The binder covers a patch of the target where a helix runs into a long loop and then a strand, with a second helix alongside. Charged and greasy side chains lie close together here. The target is an AsnC/Lrp ligand binding domain-containing transcription regulator from Candidatus Woykebacteria, and the binder is a nanobody.

Target sequence: MVKAIVLIDCRVGKPTAVSSALRELMGHPKGNSSARVLAADSVTGPFDVIAAIESDTLDKIGQFVTDVIQNVDGVLRTETCLCLAA

Starting nanobody: QVQLAETGGGLVQPGGARTLSCAASESIDSLVLMGWYRQAPGKPRELVAEIFRIGYINYGDSLKGRFTISRDNAANTVNLQMNNLAPEDTALYYCNAERRIDDISYDYWGQGTQVTVSS

In silico complex, binder last:
């Protein structure tokens, strides 16, 4: 499994709506794993929402960020941080 | 308890098409995710397609754009259109649904419908 932390910058007034939309995608992998959200929270600091996501391949992480996260209403930009192996 | 009923399976010729339908015992708007999985004998169950309540769709890697998942709110079903079927698509096809109550996800599975593509 590949894990990533996605740092999300939002339009004014949108962080709670963005985190709520991403929480709709929470769950566990089934079968040969699809990308799923592990957590999504509105936060203080330089970014507005932080999401943890998981998939079986790096390509699916990238596609999920591009096709899903970046298209959520209120998302301005994202930075994806791949989790390193311990 | 959510009950799922698959229909549309059967025998089909190579290159043919078939639509599978999954009817749910509760409104599909109450389910955060619905999807289709398949399992061929001796192989692990694999994702075919899934559709989230918020509209995101994910397809399994091996389908080459031949399958399309959609929701039919009037019929309260989730449908899988399968085109250009090949013998490799022969499998038992299962409907899956997820419900989230608070922070707990509950999975529901149908009994499956067999699709057999003649070689």
């Amino acid at each position: 499994m590949v894990k990533a932390i996605v740092l999300i910058d939002c339009r004014v007034g949108k962080p709670t709506a963005v985190s709520s939309a991403l929480r709709e995608l929470m769950g566990h992998p089934k079968g040969n794993s699809s990308a799923r959200v592990l957590a999504a929270d509105s936060v203080t600091g330089p970014f507005d929402v932080i999401a943890a996501i998981e998939s079986d391949t790096l390509d699916k992480i990238g596609q999920f960020v591009t096709d899903v996260i970046q298209n959520v209403d209120g998302v301005l930009r994202t930075e994806t941080c791949l989790c390193l192996a311990a | 308890q959510v009950q799922l009923a698959e229909t549309g399976g059967g025998l089909v010729q190579p290159g043919g098409a078939r639509t599978l339908s999954c009817a749910a015992s509760e409104s599909i708007d109450s389910l955060v995710l619905m999807g289709w999985y398949r399992q061929a004998p001796g192989k692990p169950r694999e994702l075919v397609a899934e559709i989230f309540r918020i509209g995101y769709i994910n397809y399994g890697d091996s389908l080459k754009g031949r399958f399309t998942i959609s929701r039919d709110n009037a019929a309260n079903t989730v449908n899988l259109q399968m085109n250009n079927l090949a013998p490799e698509d022969t499998a038992l096809y299962y409907c899956n649904a997820e419900r989230r109550i608070d922070d707990i996800s509950y999975d529901y599975w149908g009994q499956g419908t067999q699709v057999t593509v003649s070689s």

Residues are numbered sequentially along each chain, without an antibody numbering scheme. On the target, R23, E24 and L25 end the first helix, M26 through S34 form the loop, R36 sits on the strand and V68 on the second helix. All mutations are in the binder, whose three variable loops are CDR1, CDR2 and CDR3. Every structure and outcome here is computed rather than measured, so real binding may differ.

## Design 1: S105R

With the starting nanobody as the baseline, S105R sharply lowers predicted affinity. The CDR3 serine only grazes the target's M26 and G27, and with arginine the binder has no reliable placement. A long, positive side chain may fit poorly so close to the loop and the target's R36.

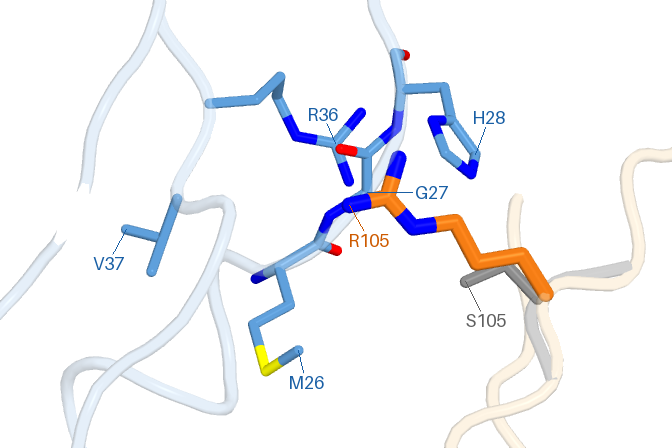
S105R, overlaid on the earlier pose near target M26, G27 and R36, with the old side chain gray, the new one orange and target residues blue. Here and below, any dashes link polar atoms that lie close in one sampled model; the text counts only contacts that most of the models share.

## Design 2: E50S/F52W/I54S

Variant E50S/F52W/I54S is predicted to be strongly affinity-lowering. In CDR2, E50 hydrogen-bonds to the target's S34, F52 rests against L25 and R36, and I54 against E24 and L25. The mutations shorten the polar contact and reshape both greasy ones. No dependable pose emerges, and the blame can't be divided.

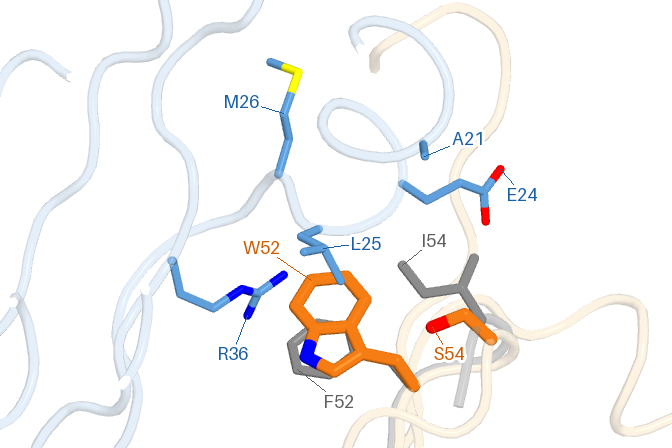
F52W and I54S, overlaid on the earlier pose beside target E24, L25 and R36.

## Design 3: N96Y/S105H/D107L

According to the prediction, N96Y/S105H/D107L makes the binder much worse at holding the target. All three sit in CDR3, where N96 hydrogen-bonds to the target's K30 and D107 forms a salt bridge with it. Replacing both partners could explain why the pose becomes uncertain, though the bulkier histidine at 105 may contribute.

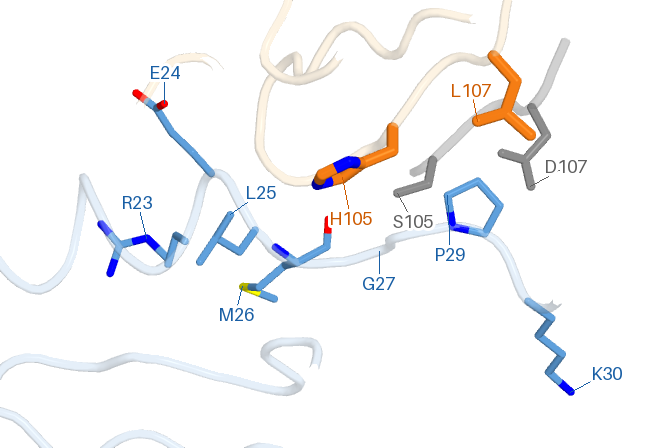
S105H and D107L with target M26, G27 and K30.

## Design 4: R100K

Predicted binding with R100K improves. The CDR3 arginine lies against the target's M26, whereas lysine lies along R23 and hydrogen-bonds to its backbone. The binder's D103 also picks up contact with M26. The slimmer side chain may let CDR3 settle more closely on the helix end. This becomes the best design so far, and K100 carries forward.

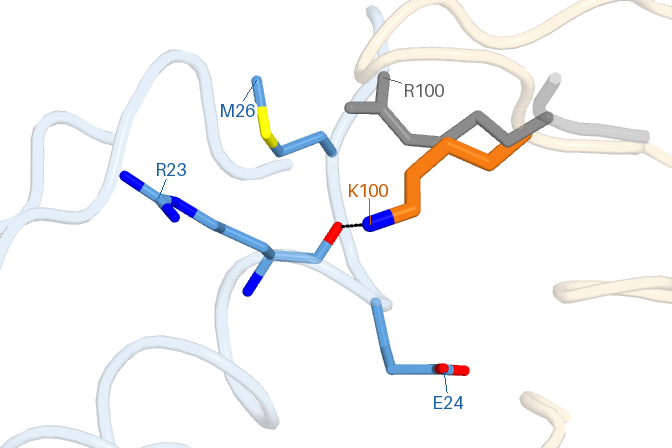
R100K with target R23, E24 and M26.

## Design 5: E50D/N96Y/S105K

According to the structural model, E50D/N96Y/S105K greatly decreases binding and leaves the pose unresolved. In the best design so far, E50 hydrogen-bonds to both the side chain and backbone of the target's S34, and aspartate may be too short for that. The variant also replaces N96, a partner of target K30, and puts a long, charged residue at 105. Any of these could be responsible.

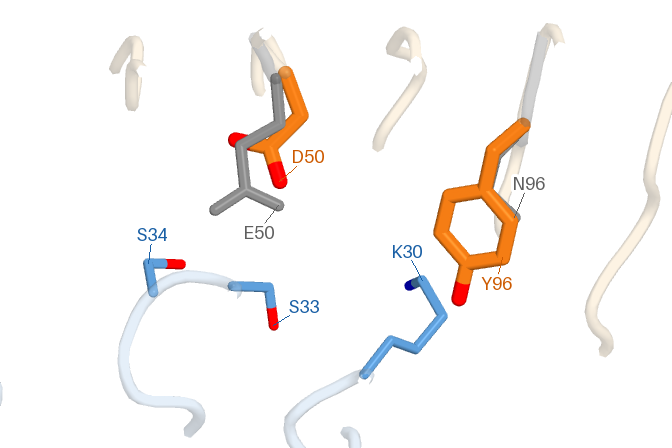
E50D and N96Y, overlaid on the earlier pose near target K30, S33 and S34.

## Design 6: I54K

Against the best design so far, I54K lowers predicted affinity by a wide margin. The CDR2 isoleucine nestles against the target's E24 and L25. Lysine might seem a good partner for the glutamate, but no convincing complex results. Covering L25 with a greasy side chain probably matters more than offering E24 another charge.

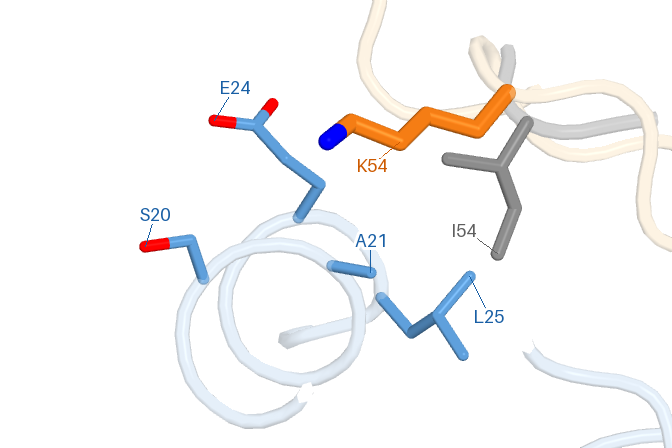
I54K beside target A21, E24 and L25.

## Design 7: S105N

Variant S105N is predicted to be roughly affinity-preserving. Where serine only skims the target's loop, asparagine hydrogen-bonds to the backbone of M26. Meanwhile the binder's D103 loses its contact with M26, so the gain and loss may cancel. The best design so far keeps its serine.

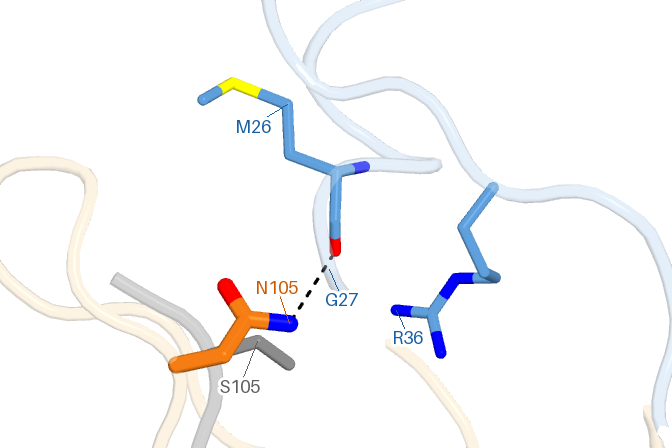
S105N with target M26, G27 and R36.

## Design 8: E50T/F52W/K100D

The prediction has E50T/F52W/K100D making the binder far worse at holding the target, with no trustworthy pose. Threonine lacks the reach of E50 toward the target's S34, and tryptophan enlarges the ring lying on L25 and R36. Aspartate reverses the charge at 100, where lysine bonds to the backbone of target R23. These effects can't be separated.

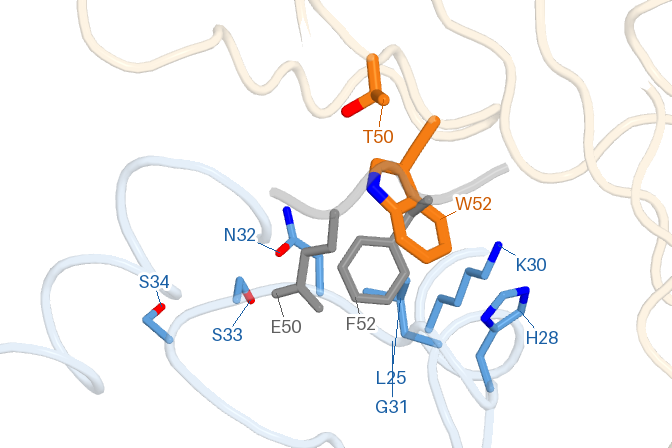
F52W and E50T with target L25, K30 and S34.

## Design 9: D107N

Computed binding with D107N worsens dramatically. The CDR3 aspartate sits against the target's K30 and forms a salt bridge with it. Asparagine has almost the same shape but no charge, and the binder's position becomes uncertain. This single swap suggests that the negative charge itself is what K30 needs here.

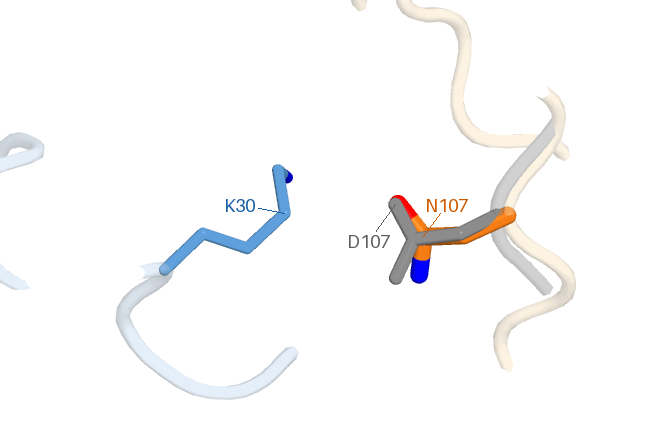
D107N, overlaid on the earlier pose next to target K30.

## Design 10: L33Y/K100L/S105N

In the structural model, L33Y/K100L/S105N increases binding. Tyrosine at 33, in CDR1, brushes the target's K30 and R36 just as leucine does. Leucine at 100 gives up the hydrogen bond to target R23 and only lightly touches the helix end. N105 bonds to the backbone of target M26 and rests on G27, while the binder's N58 loses contact with S34.

These contacts don't clearly explain the gain. S105N alone changes little, so the other mutations or the combination presumably matter. All three carry forward in the new best design so far.

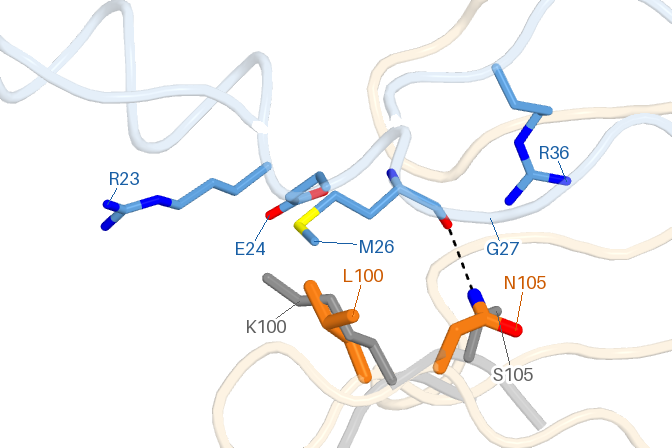
S105N and K100L with target R23, M26 and G27.

## Design 11: E50K/N96S/E98L

From this new baseline, E50K/N96S/E98L steeply lowers predicted affinity, and no clear binding position remains. E98 in CDR3 forms salt bridges with the target's K30 and R36, which leucine cannot do. The variant also shortens N96, another partner of K30, and reverses the charge facing target S34. Together, the changes probably suit this positive patch poorly.

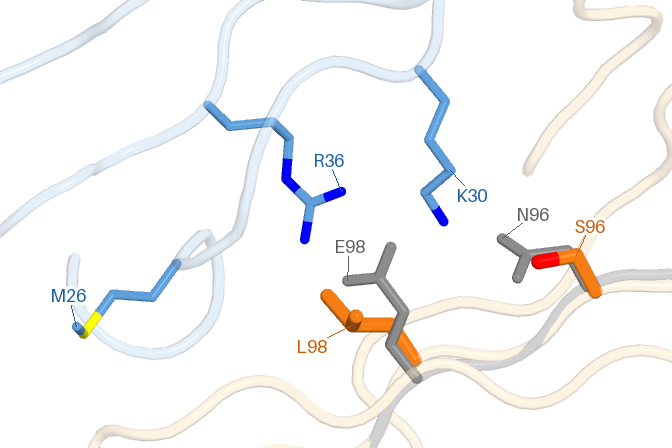
E98L and N96S, overlaid on the earlier pose near target K30 and R36.

## Design 12: Y33D

Variant Y33D comes out of the prediction as strongly affinity-lowering. Tyrosine grazes the target's K30 and R36, while aspartate grazes only K30 and makes no salt bridge. The binder's V32 and I54 gain contacts with target E24 and A21, respectively, but L47 stops pressing on N32 and E50 loses both hydrogen bonds to S34. An extra acid seems to shift the binder toward the helix at the expense of its grip on the loop.

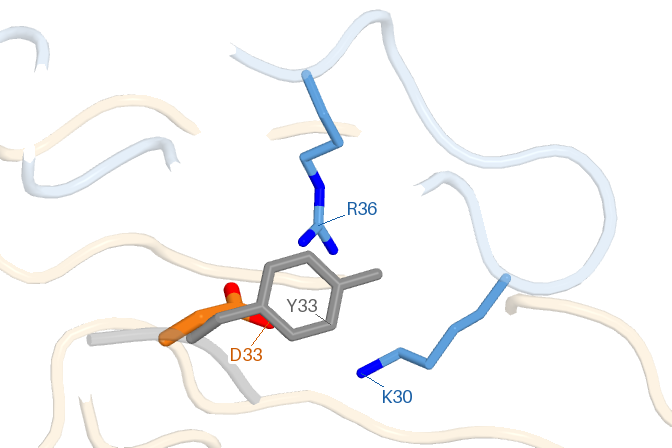
Y33D with target K30 and R36.

## Design 13: V32L/R99L/L100R

According to the prediction, V32L/R99L/L100R leaves the binder much less able to hold the target, and its placement is doubtful. V32 in CDR1 just reaches the target's E24, R99 in CDR3 has no lasting contact, and L100 touches the helix end lightly. Such sparse contacts don't explain the loss, although a change in CDR shape might.

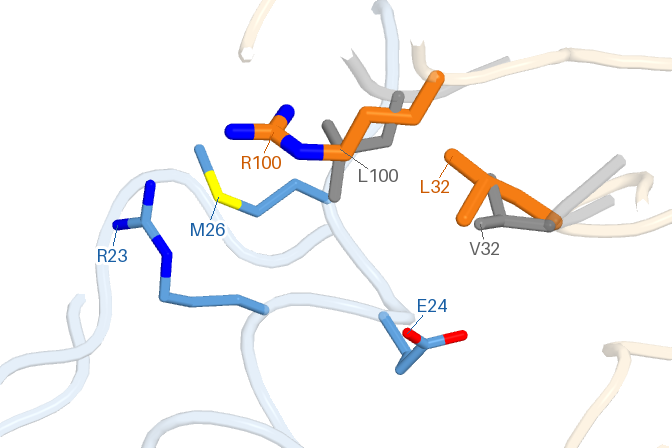
L100R and V32L with target R23, E24 and M26.

## Design 14: R53H/Y56D/D103N

Modelled binding with R53H/Y56D/D103N worsens severely, with no settled pose. R53 in CDR2 pairs with the target's E24, and D103 in CDR3 pairs with R23 while touching M26. Both salt bridges lose their charged binder partner, and aspartate replaces the CDR2 tyrosine covering target V68. Each change is a plausible cause.

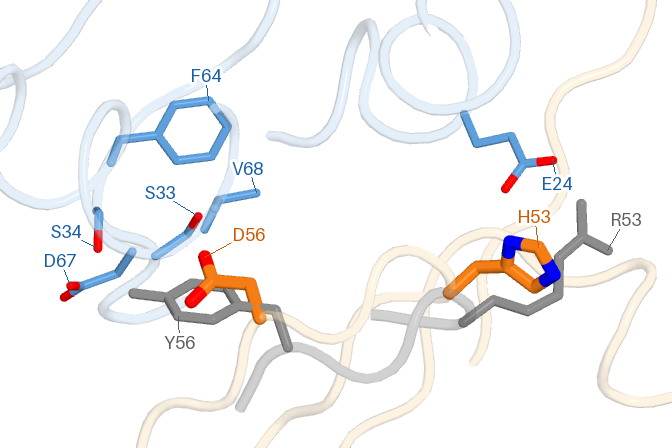
Y56D and R53H with target E24, F64 and V68.

## Design 15: Y33W/Y56F/N96D

According to the structural model, Y33W/Y56F/N96D greatly decreases binding. The mutations look mild: a larger ring near the target's K30 and R36, one less hydroxyl by V68, and an acid replacing the amide that bonds to K30. Yet no reliable complex appears. Crowding or excess negative charge around K30 is possible, but the cause stays open.

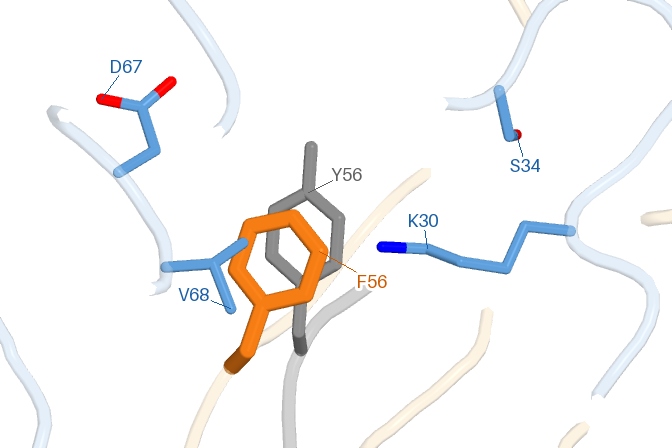
Y56F with target S34, D67 and V68.

## Design 16: N105E

Relative to the best design so far, N105E sharply lowers predicted affinity and leaves the pose in doubt. Asparagine hydrogen-bonds to the backbone of the target's M26 and sits on G27. Glutamate is longer, and its charged side chain cannot donate a hydrogen bond. Since arginine also fares badly here, the site appears to prefer a compact, neutral residue.

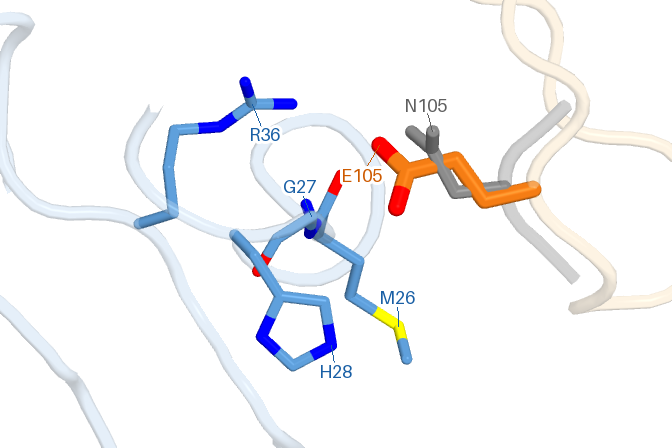
N105E, overlaid on the earlier pose near target M26, G27 and R36.

## Design 17: V32I/R53T/N105S

Variant V32I/R53T/N105S is computed to be heavily affinity-lowering, with no dependable placement. It adds bulk near the target's E24, removes the arginine that pairs with E24, and gives up the asparagine bonded to M26. Serine at 105 is tolerated in earlier designs, which makes the lost salt bridge a reasonable but unproven suspect.

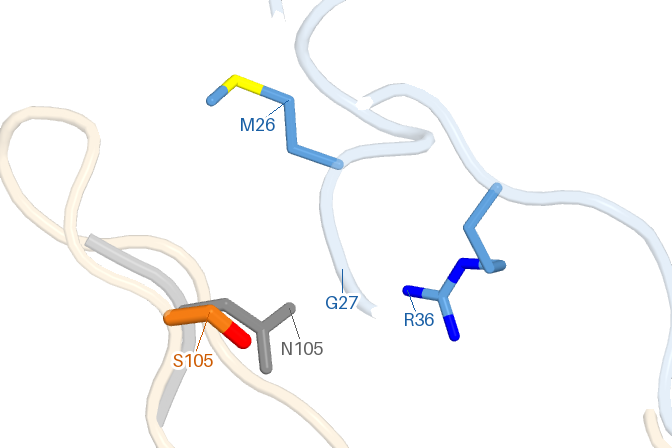
N105S, overlaid on the earlier pose near target M26, G27 and R36.

## Design 18: V32T/F52H/N105P

V32T/F52H/N105P is predicted to make the binder far worse at holding the target, and the pose is uncertain. Threonine adds polarity near the target's E24, and histidine puts a smaller, more polar ring against L25 and R36. Proline constrains CDR3 and cannot donate the hydrogen bond to target M26. No one mutation can be singled out.

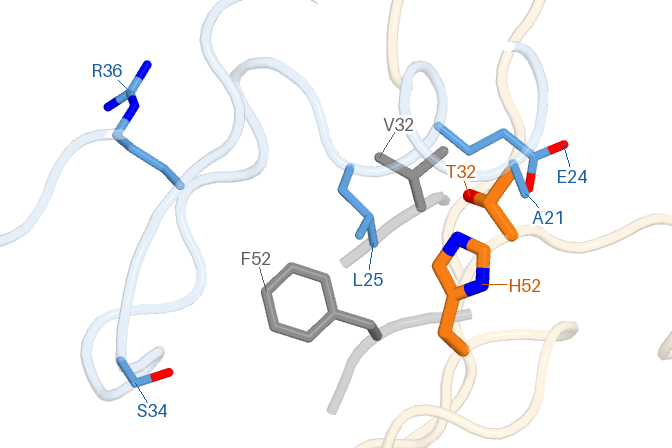
F52H and V32T with target E24, L25 and R36.

## What this target wants

The best design overall is design 10, which differs from the start by L33Y/R100L/S105N. Its predicted binding is far better than the starting nanobody's, and its interface is modelled with confidence.

Final nanobody: QVQLAETGGGLVQPGGARTLSCAASESIDSLVYMGWYRQAPGKPRELVAEIFRIGYINYGDSLKGRFTISRDNAANTVNLQMNNLAPEDTALYYCNAERLIDDINYDYWGQGTQVTVSS

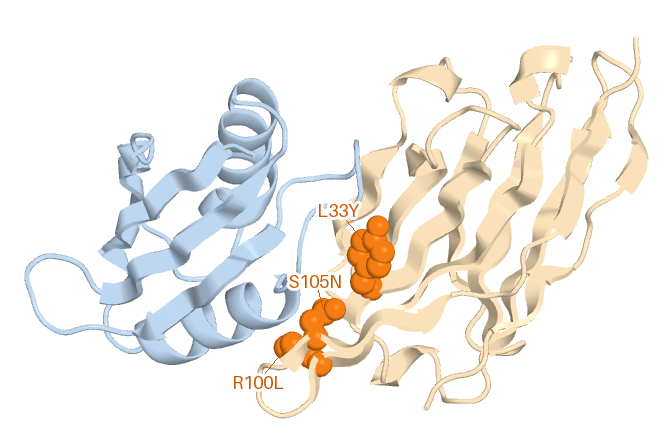
The final complex, with the target pale blue, the binder pale orange and the side chains that differ from the start as orange spheres.

The predictions favor a binder that surrounds the target's K30. The binder's E98 and D107 supply negative charge, N96 adds a hydrogen bond, and framework residues Y37 and W109 lie against the lysine. D107 has the clearest support, since even asparagine is a poor substitute. E98 also pairs with target R36, while the binder's D103 and R53 pair with R23 and E24, respectively.

The favored design also covers the target's L25 with greasy F52 and I54, and V68 with aromatic Y56. It holds the loop through hydrogen bonds from E50 to target S34 and from the L47 backbone to N32. Apart from I54, these roles rest on modelled contacts and combined mutations, so their individual weights are uncertain.

At the binder's edges, the predictions favor an uncharged leucine or tyrosine at 33 and a small, neutral serine or asparagine at 105. At 100, lysine beats arginine, and leucine works as part of the final combination. They argue against neutralizing D107 and against adding charge just because an opposite charge is nearby: lysine at 54, aspartate at 33, and arginine or glutamate at 105 all carry large predicted costs.